Nanobody designs against a Sphingomonas acyl-CoA thioesterase

The target is an acyl-CoA thioesterase from Sphingomonas sp., possibly a single domain of it: MTEAPPDRAPDIRVTVMAADANPYGTAFVGWLFGQMALAGGSLASRLTGKRAPVVAADGFKFLAPVDVGDELSVWAEVAGEGKTSLTIATQAWKRDRHGESVARVAEGQFVFVGVDQ

The starting nanobody, numbered sequentially along its chain: QVQLQESGGGLVQAGGSLRLSCAASGRTFNVYLTGWFRQAPGKEREFVAAIGRYLGPTYDADSVKGRFAISRDNAKNTVYLQMNSLKPEDTAVYYCAAGRGTFYYRRPESYDYWGQGTQVTVSS

All structures and binding outcomes described here are computed predictions, not measurements.

Design 1. With Y105N and R106K in CDR3, the nanobody is a far poorer predicted binder than the starting design. Originally, binder Y105 lies against target R8 and binder R106 against target D7. The variant has no reliable pose, so its new contacts are unknown. Lysine keeps the positive charge beside the aspartate, whereas asparagine gives up the broad ring that can rest along an arginine. That makes Y105N the likelier cause, though the pair cannot be separated here. The starting design remains the current lead.

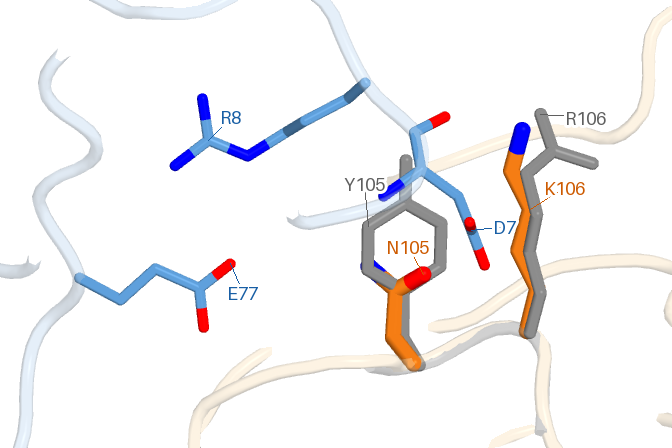
Y105N and R106K overlaid on the lead's pose near target D7, R8 and E77, with old side chains gray, new ones orange and target residues blue. In every panel, a dashed line is a polar contact in that particular model; a bond that most other predictions lack is treated as absent in the text.

Design 2. Combining R53Q in CDR2 with Y105A gives a much poorer predicted binder than the current lead. Binder R53 only grazes target V78 and A79, so glutamine removes a charge but little direct contact. Alanine at 105 removes nearly all of the side chain that meets target R8. No convincing complex emerges, and losing that ring is a plausible but unproven explanation. Neither mutation is kept.

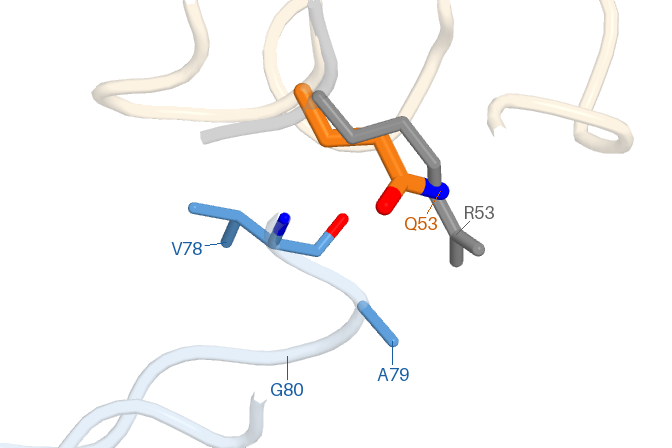
R53Q placed on the lead's pose beside target V78, A79 and G80.

Design 3. F103R and Y105F, both in CDR3, make a far poorer predicted binder. In the current lead, binder F103 nestles among target P6, W75, A76, E77, A89, T90 and Q91, and its backbone hydrogen-bonds to E77. Arginine puts a flexible, charged side chain where a flat hydrophobic ring sat, which probably suits this patch badly despite the nearby glutamate. Y105F removes only a hydroxyl from the ring facing target R8. With no dependable pose, its share of the loss is unknown. The lead is unchanged.

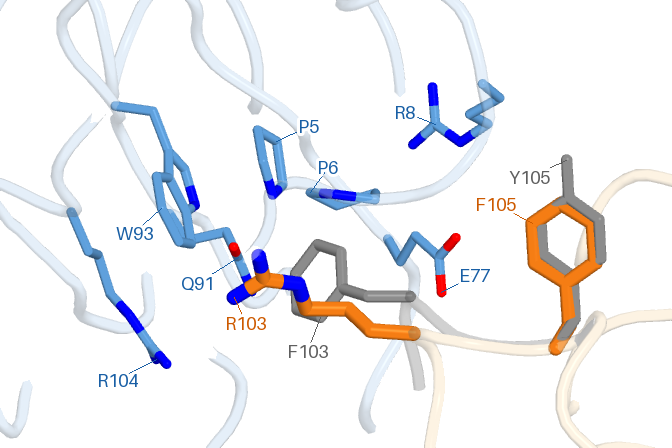
F103R and Y105F overlaid on the lead's pose, with target P6, R8, E77, Q91 and W93 among the residues drawn.

Design 4. The pair F103I and R106Q also yields a much poorer predicted binder, and it is dropped. Isoleucine keeps binder position 103 hydrophobic, but it is smaller and branches close to the backbone, so it may not cover the surface between target P6, W75 and Q91. Glutamine at 106 takes away the positive charge next to target D7. Either could matter, and the variant cannot be placed on the target with any certainty.

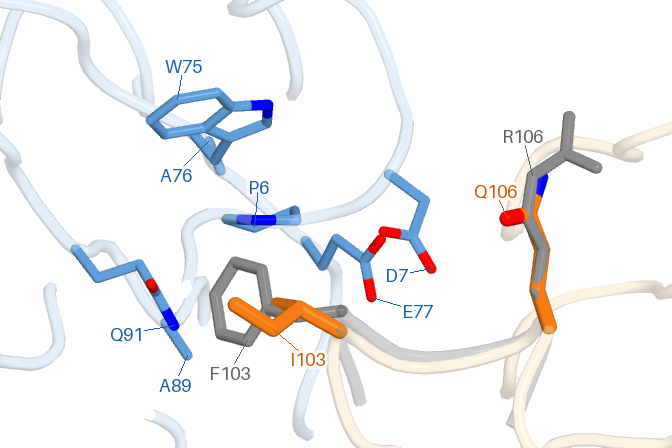
F103I and R106Q on the lead's pose, near target P6, D7, W75 and Q91.

Design 5. Mutating CDR3 with T102K and R106L produces a far poorer predicted binder than the current lead. Binder T102 makes only slight contact with target E77 and V78. A lysine might in principle reach the glutamate, but it could also crowd the loop right beside binder F103. Leucine at 106 sets a purely nonpolar side chain against the acidic target D7. No trustworthy pose distinguishes these possibilities, and both mutations are discarded.

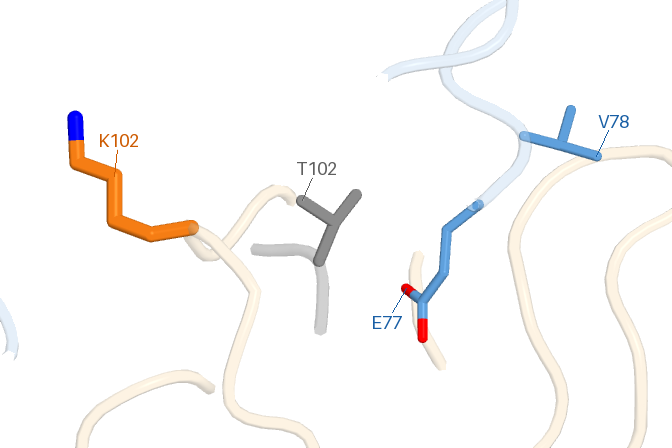
T102K overlaid on the lead's pose next to target E77 and V78.

Design 6. The nanobody carrying Y104S and R107S in CDR3 is a much poorer predicted binder. Binder Y104 normally rests on target T2, P5 and P6 and forms hydrogen bonds with the A4 backbone and with Q91. It thus links the target's N-terminal segment to a strand. Serine retains a hydroxyl but has neither the reach nor a ring to lay against prolines. Binder R107 merely brushes target T2 and A4, so Y104S looks the more costly mutation, although there is no reliable pose to confirm it. The starting design stays in the lead.

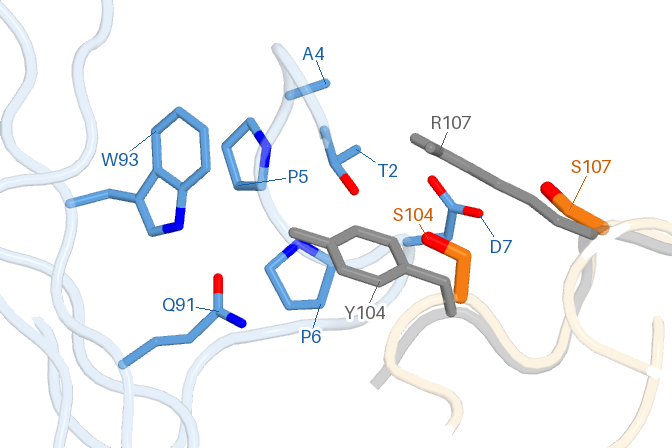
Y104S and R107S placed on the lead's pose, with target T2, A4, P5, P6 and Q91.

Design 7. G56D in CDR2 together with F103L gives a far poorer predicted binder, and neither is carried forward. Binder G56 lies at the edge of the interface, just reaching target V78. Aspartate restricts the backbone there and brings negative charge toward a strand that already carries target E77 and E81. Leucine at 103 keeps the hydrophobic character but loses the flat aromatic face. Both are reasonable suspects in a variant that finds no well-defined pose.

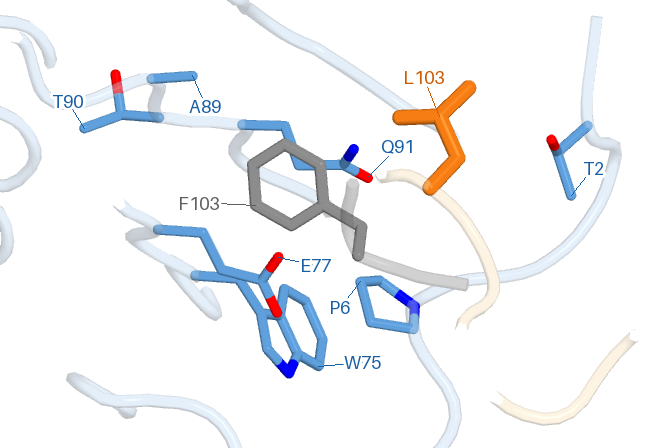
F103L overlaid on the lead's pose among target P6, W75, E77, A89 and Q91.

Design 8. With R53K and L55R in CDR2, the nanobody is a better predicted binder than the current lead. Binder L55 sat against target L47, E81 and L86. R55 keeps the contact with both leucines and forms a salt bridge with E81. Arginine seems well matched to this mixed patch, since its aliphatic stem can lie along hydrophobic residues while its tip pairs with the acid. K53 skims target V78 and A79 much as R53 did. Elsewhere, the unmutated binder R107 gains a salt bridge with target D7. The contacts point toward L55R, but it is not tested alone. This design becomes the current lead, carrying both mutations forward.

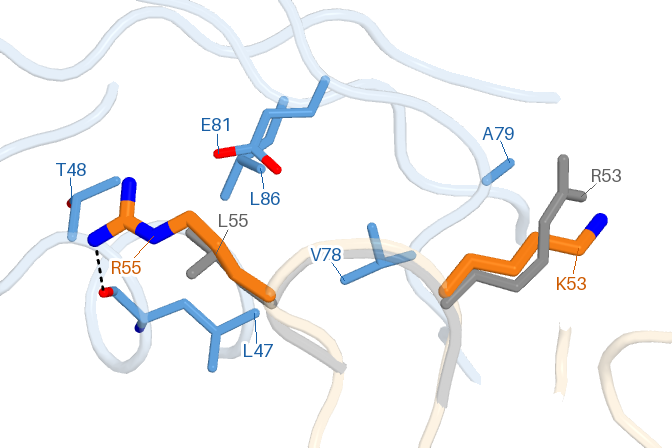
L55R and R53K with target L47, V78, A79, E81 and L86.

Design 9. Adding Y105W and R107S makes a far poorer predicted binder than the new lead. Tryptophan keeps an aromatic ring facing target R8, but it is bulkier than tyrosine and may not fit the same space. Serine at 107 is uncharged and cannot make the salt bridge that binder R107 now has with target D7. The variant settles into no credible pose, leaving the cause unresolved. Design 8 remains the lead.

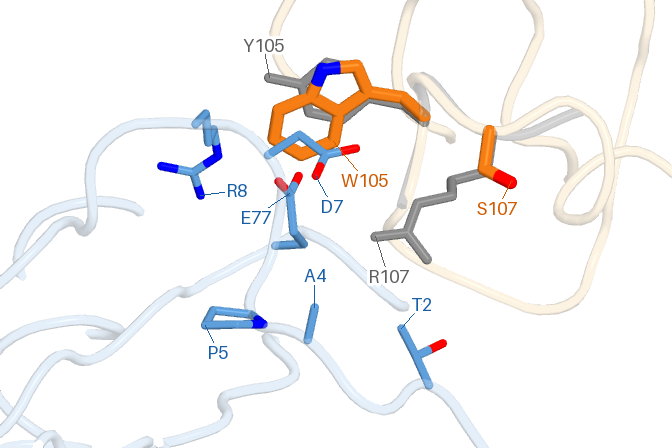
Y105W and R107S on the lead's pose, near target P5, D7, R8 and E77.

Design 10. Y59K, at the end of CDR2, and F103M result in a much poorer predicted binder. Binder Y59 lies against target R8 and hydrogen-bonds to target E77. Lysine could complement the glutamate, but it loses the ring and brings positive charge near R8. Methionine at 103 is hydrophobic yet flexible, and may fill the site by target P6 and W75 less well than phenylalanine. The placement is too uncertain to show new contacts, and the pair is rejected.

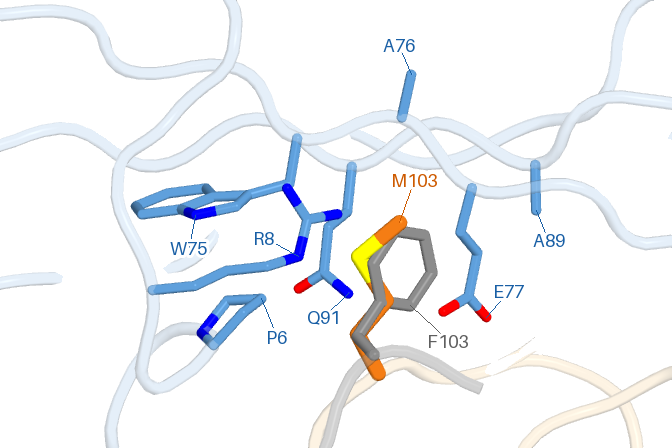
F103M with target P6, W75, A76, E77, A89 and Q91.

Design 11. The combination of Y59N and F103L is a far poorer predicted binder than the current lead. Asparagine can form hydrogen bonds but may be too short to reach target E77 while covering R8. There is again no dependable pose. F103L has now accompanied a large loss with different partner mutations, as has every other replacement at 103. This suggests that the site needs phenylalanine's shape as well as its hydrophobicity. Design 8 keeps the lead.

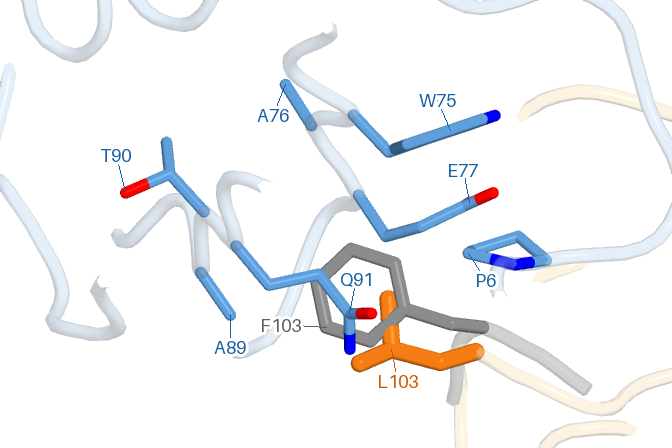
F103L placed on the lead's pose, surrounded by target P6, W75, E77, T90 and Q91.

Design 12. Introducing Y59R and R106K gives a better predicted binder than the current lead. Binder R59 replaces tyrosine's hydrogen bond to target E77 with a salt bridge and still lies against target R8. This puts like charges close together, but arginines can stack through their flat guanidinium groups, and the neighboring glutamate may offset the repulsion. Lysine lacks that flat group, though F103M prevents a clean comparison with design 10. Binder K106 preserves what R106 did in the lead, contacting target D7 and hydrogen-bonding to its backbone, while binder Y54 loses its contact with target A79. The new salt bridge is the likeliest source of the gain, without being isolated. The tolerance of R106K here also adds suspicion to Y105N in design 1. Both mutations are kept, and this is now the current lead.

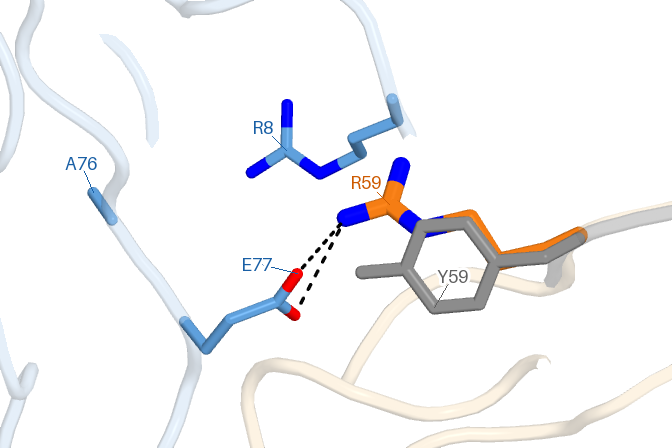
Y59R beside target R8, A76 and E77.

Design 13. With Y54F in CDR2 and R107H in CDR3, the nanobody is about as good a predicted binder as the current lead. Binder F54 covers target V78, G80 and E81 just as Y54 does, suggesting that the hydroxyl is dispensable. H107 gives up R107's salt bridge to target D7 and its hydrogen bond to the P5 backbone, keeping only a glancing contact with T2. The contacts do not explain why this costs so little. Either those interactions are minor or Y54F compensates for them. Design 12 stays in the lead.

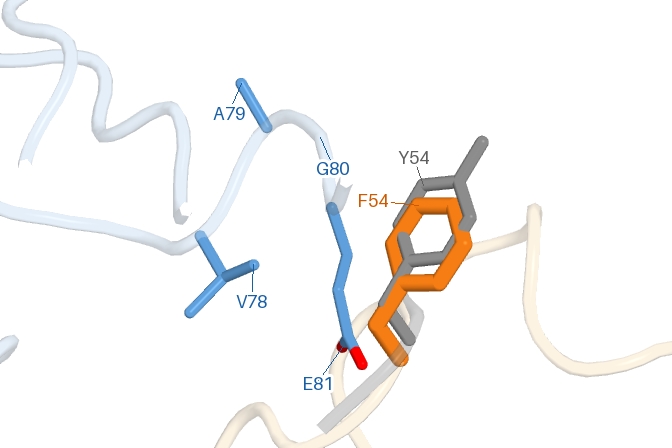
Y54F with target V78, A79, G80 and E81.

Design 14. Y54L paired with Y104S makes a far poorer predicted binder, and both are dropped. Leucine removes the binder ring that lies over target G80, where the absence of a side chain lets a flat group approach the backbone. Serine at 104 again removes the ring resting on target P5 and P6, and is probably too short for the hydrogen bonds to A4 and Q91. No reliable pose is found. Because Y104S also features in the large loss of design 6, this result says little about leucine at 54.

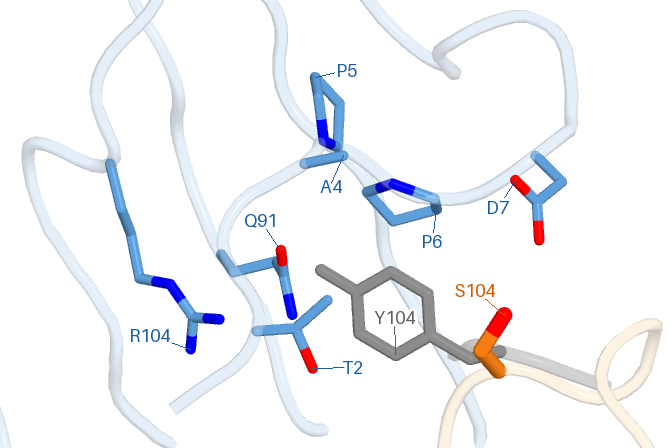
Y104S overlaid on the lead's pose near target A4, P5, P6 and Q91.

Design 15. The mutations Y54R and Y105F yield a much poorer predicted binder than the current lead. Arginine at 54 might reach target E81, but binder R55 already pairs with it. The mutation also removes an aromatic ring and creates a run of positive residues with binder K53 and R55. Y105F keeps the ring against target R8, yet it appears in the large loss of design 3 too, so the hydroxyl may matter in a way the contacts do not reveal. The variant has no convincing pose, and the lead stands.

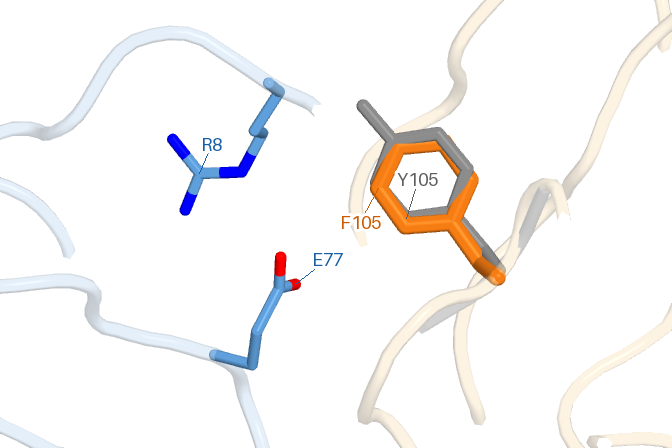
Y105F placed on the lead's pose beside target R8 and E77.

The best design overall is design 12, which carries R53K, L55R, Y59R and R106K. It is a far better predicted binder than the starting nanobody, although its modelled interface is only moderately confident. In that model, binder R55 also makes a backbone hydrogen bond to target E81 and a hydrogen bond to the backbone of target D116.

Its sequence is: QVQLQESGGGLVQAGGSLRLSCAASGRTFNVYLTGWFRQAPGKEREFVAAIGKYRGPTRDADSVKGRFAISRDNAKNTVYLQMNSLKPEDTAVYYCAAGRGTFYYKRPESYDYWGQGTQVTVSS

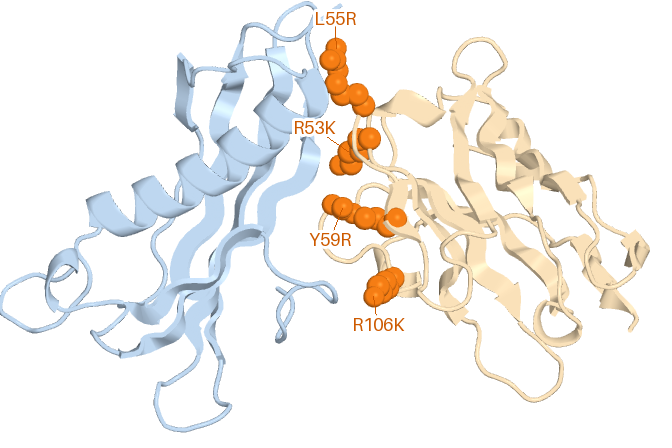
The whole final complex, with the target pale blue, the binder pale orange and side chains that differ from the start as orange spheres.

The predictions favor a binder with an aromatic CDR3 core and positive side chains facing the target's acidic residues. The core is binder F103 in the patch around target P6, W75, A89 and Q91, binder Y104 on target P5 and P6 with hydrogen bonds to A4 and Q91, and binder Y105 against target R8. Every design that alters one of these is a far poorer predicted binder, even with a conservative replacement. Each of those designs carries a second mutation, so the case rests on the repeated pattern.

In CDR2, the predictions favor arginine at binder 55, spanning target L47, L86 and E81, and arginine at 59, pairing with target E77 alongside R8. An aromatic ring at 54, tyrosine or phenylalanine, suits target V78 and G80. Lysine or arginine is accepted at 53 and at 106, the latter beside target D7, and histidine appears tolerable at 107. The changes to avoid are replacements at 103 to 105 and, more tentatively, loss of the ring at 54, loss of the charge at 106, serine at 107, aspartate at 56 and lysine at 102.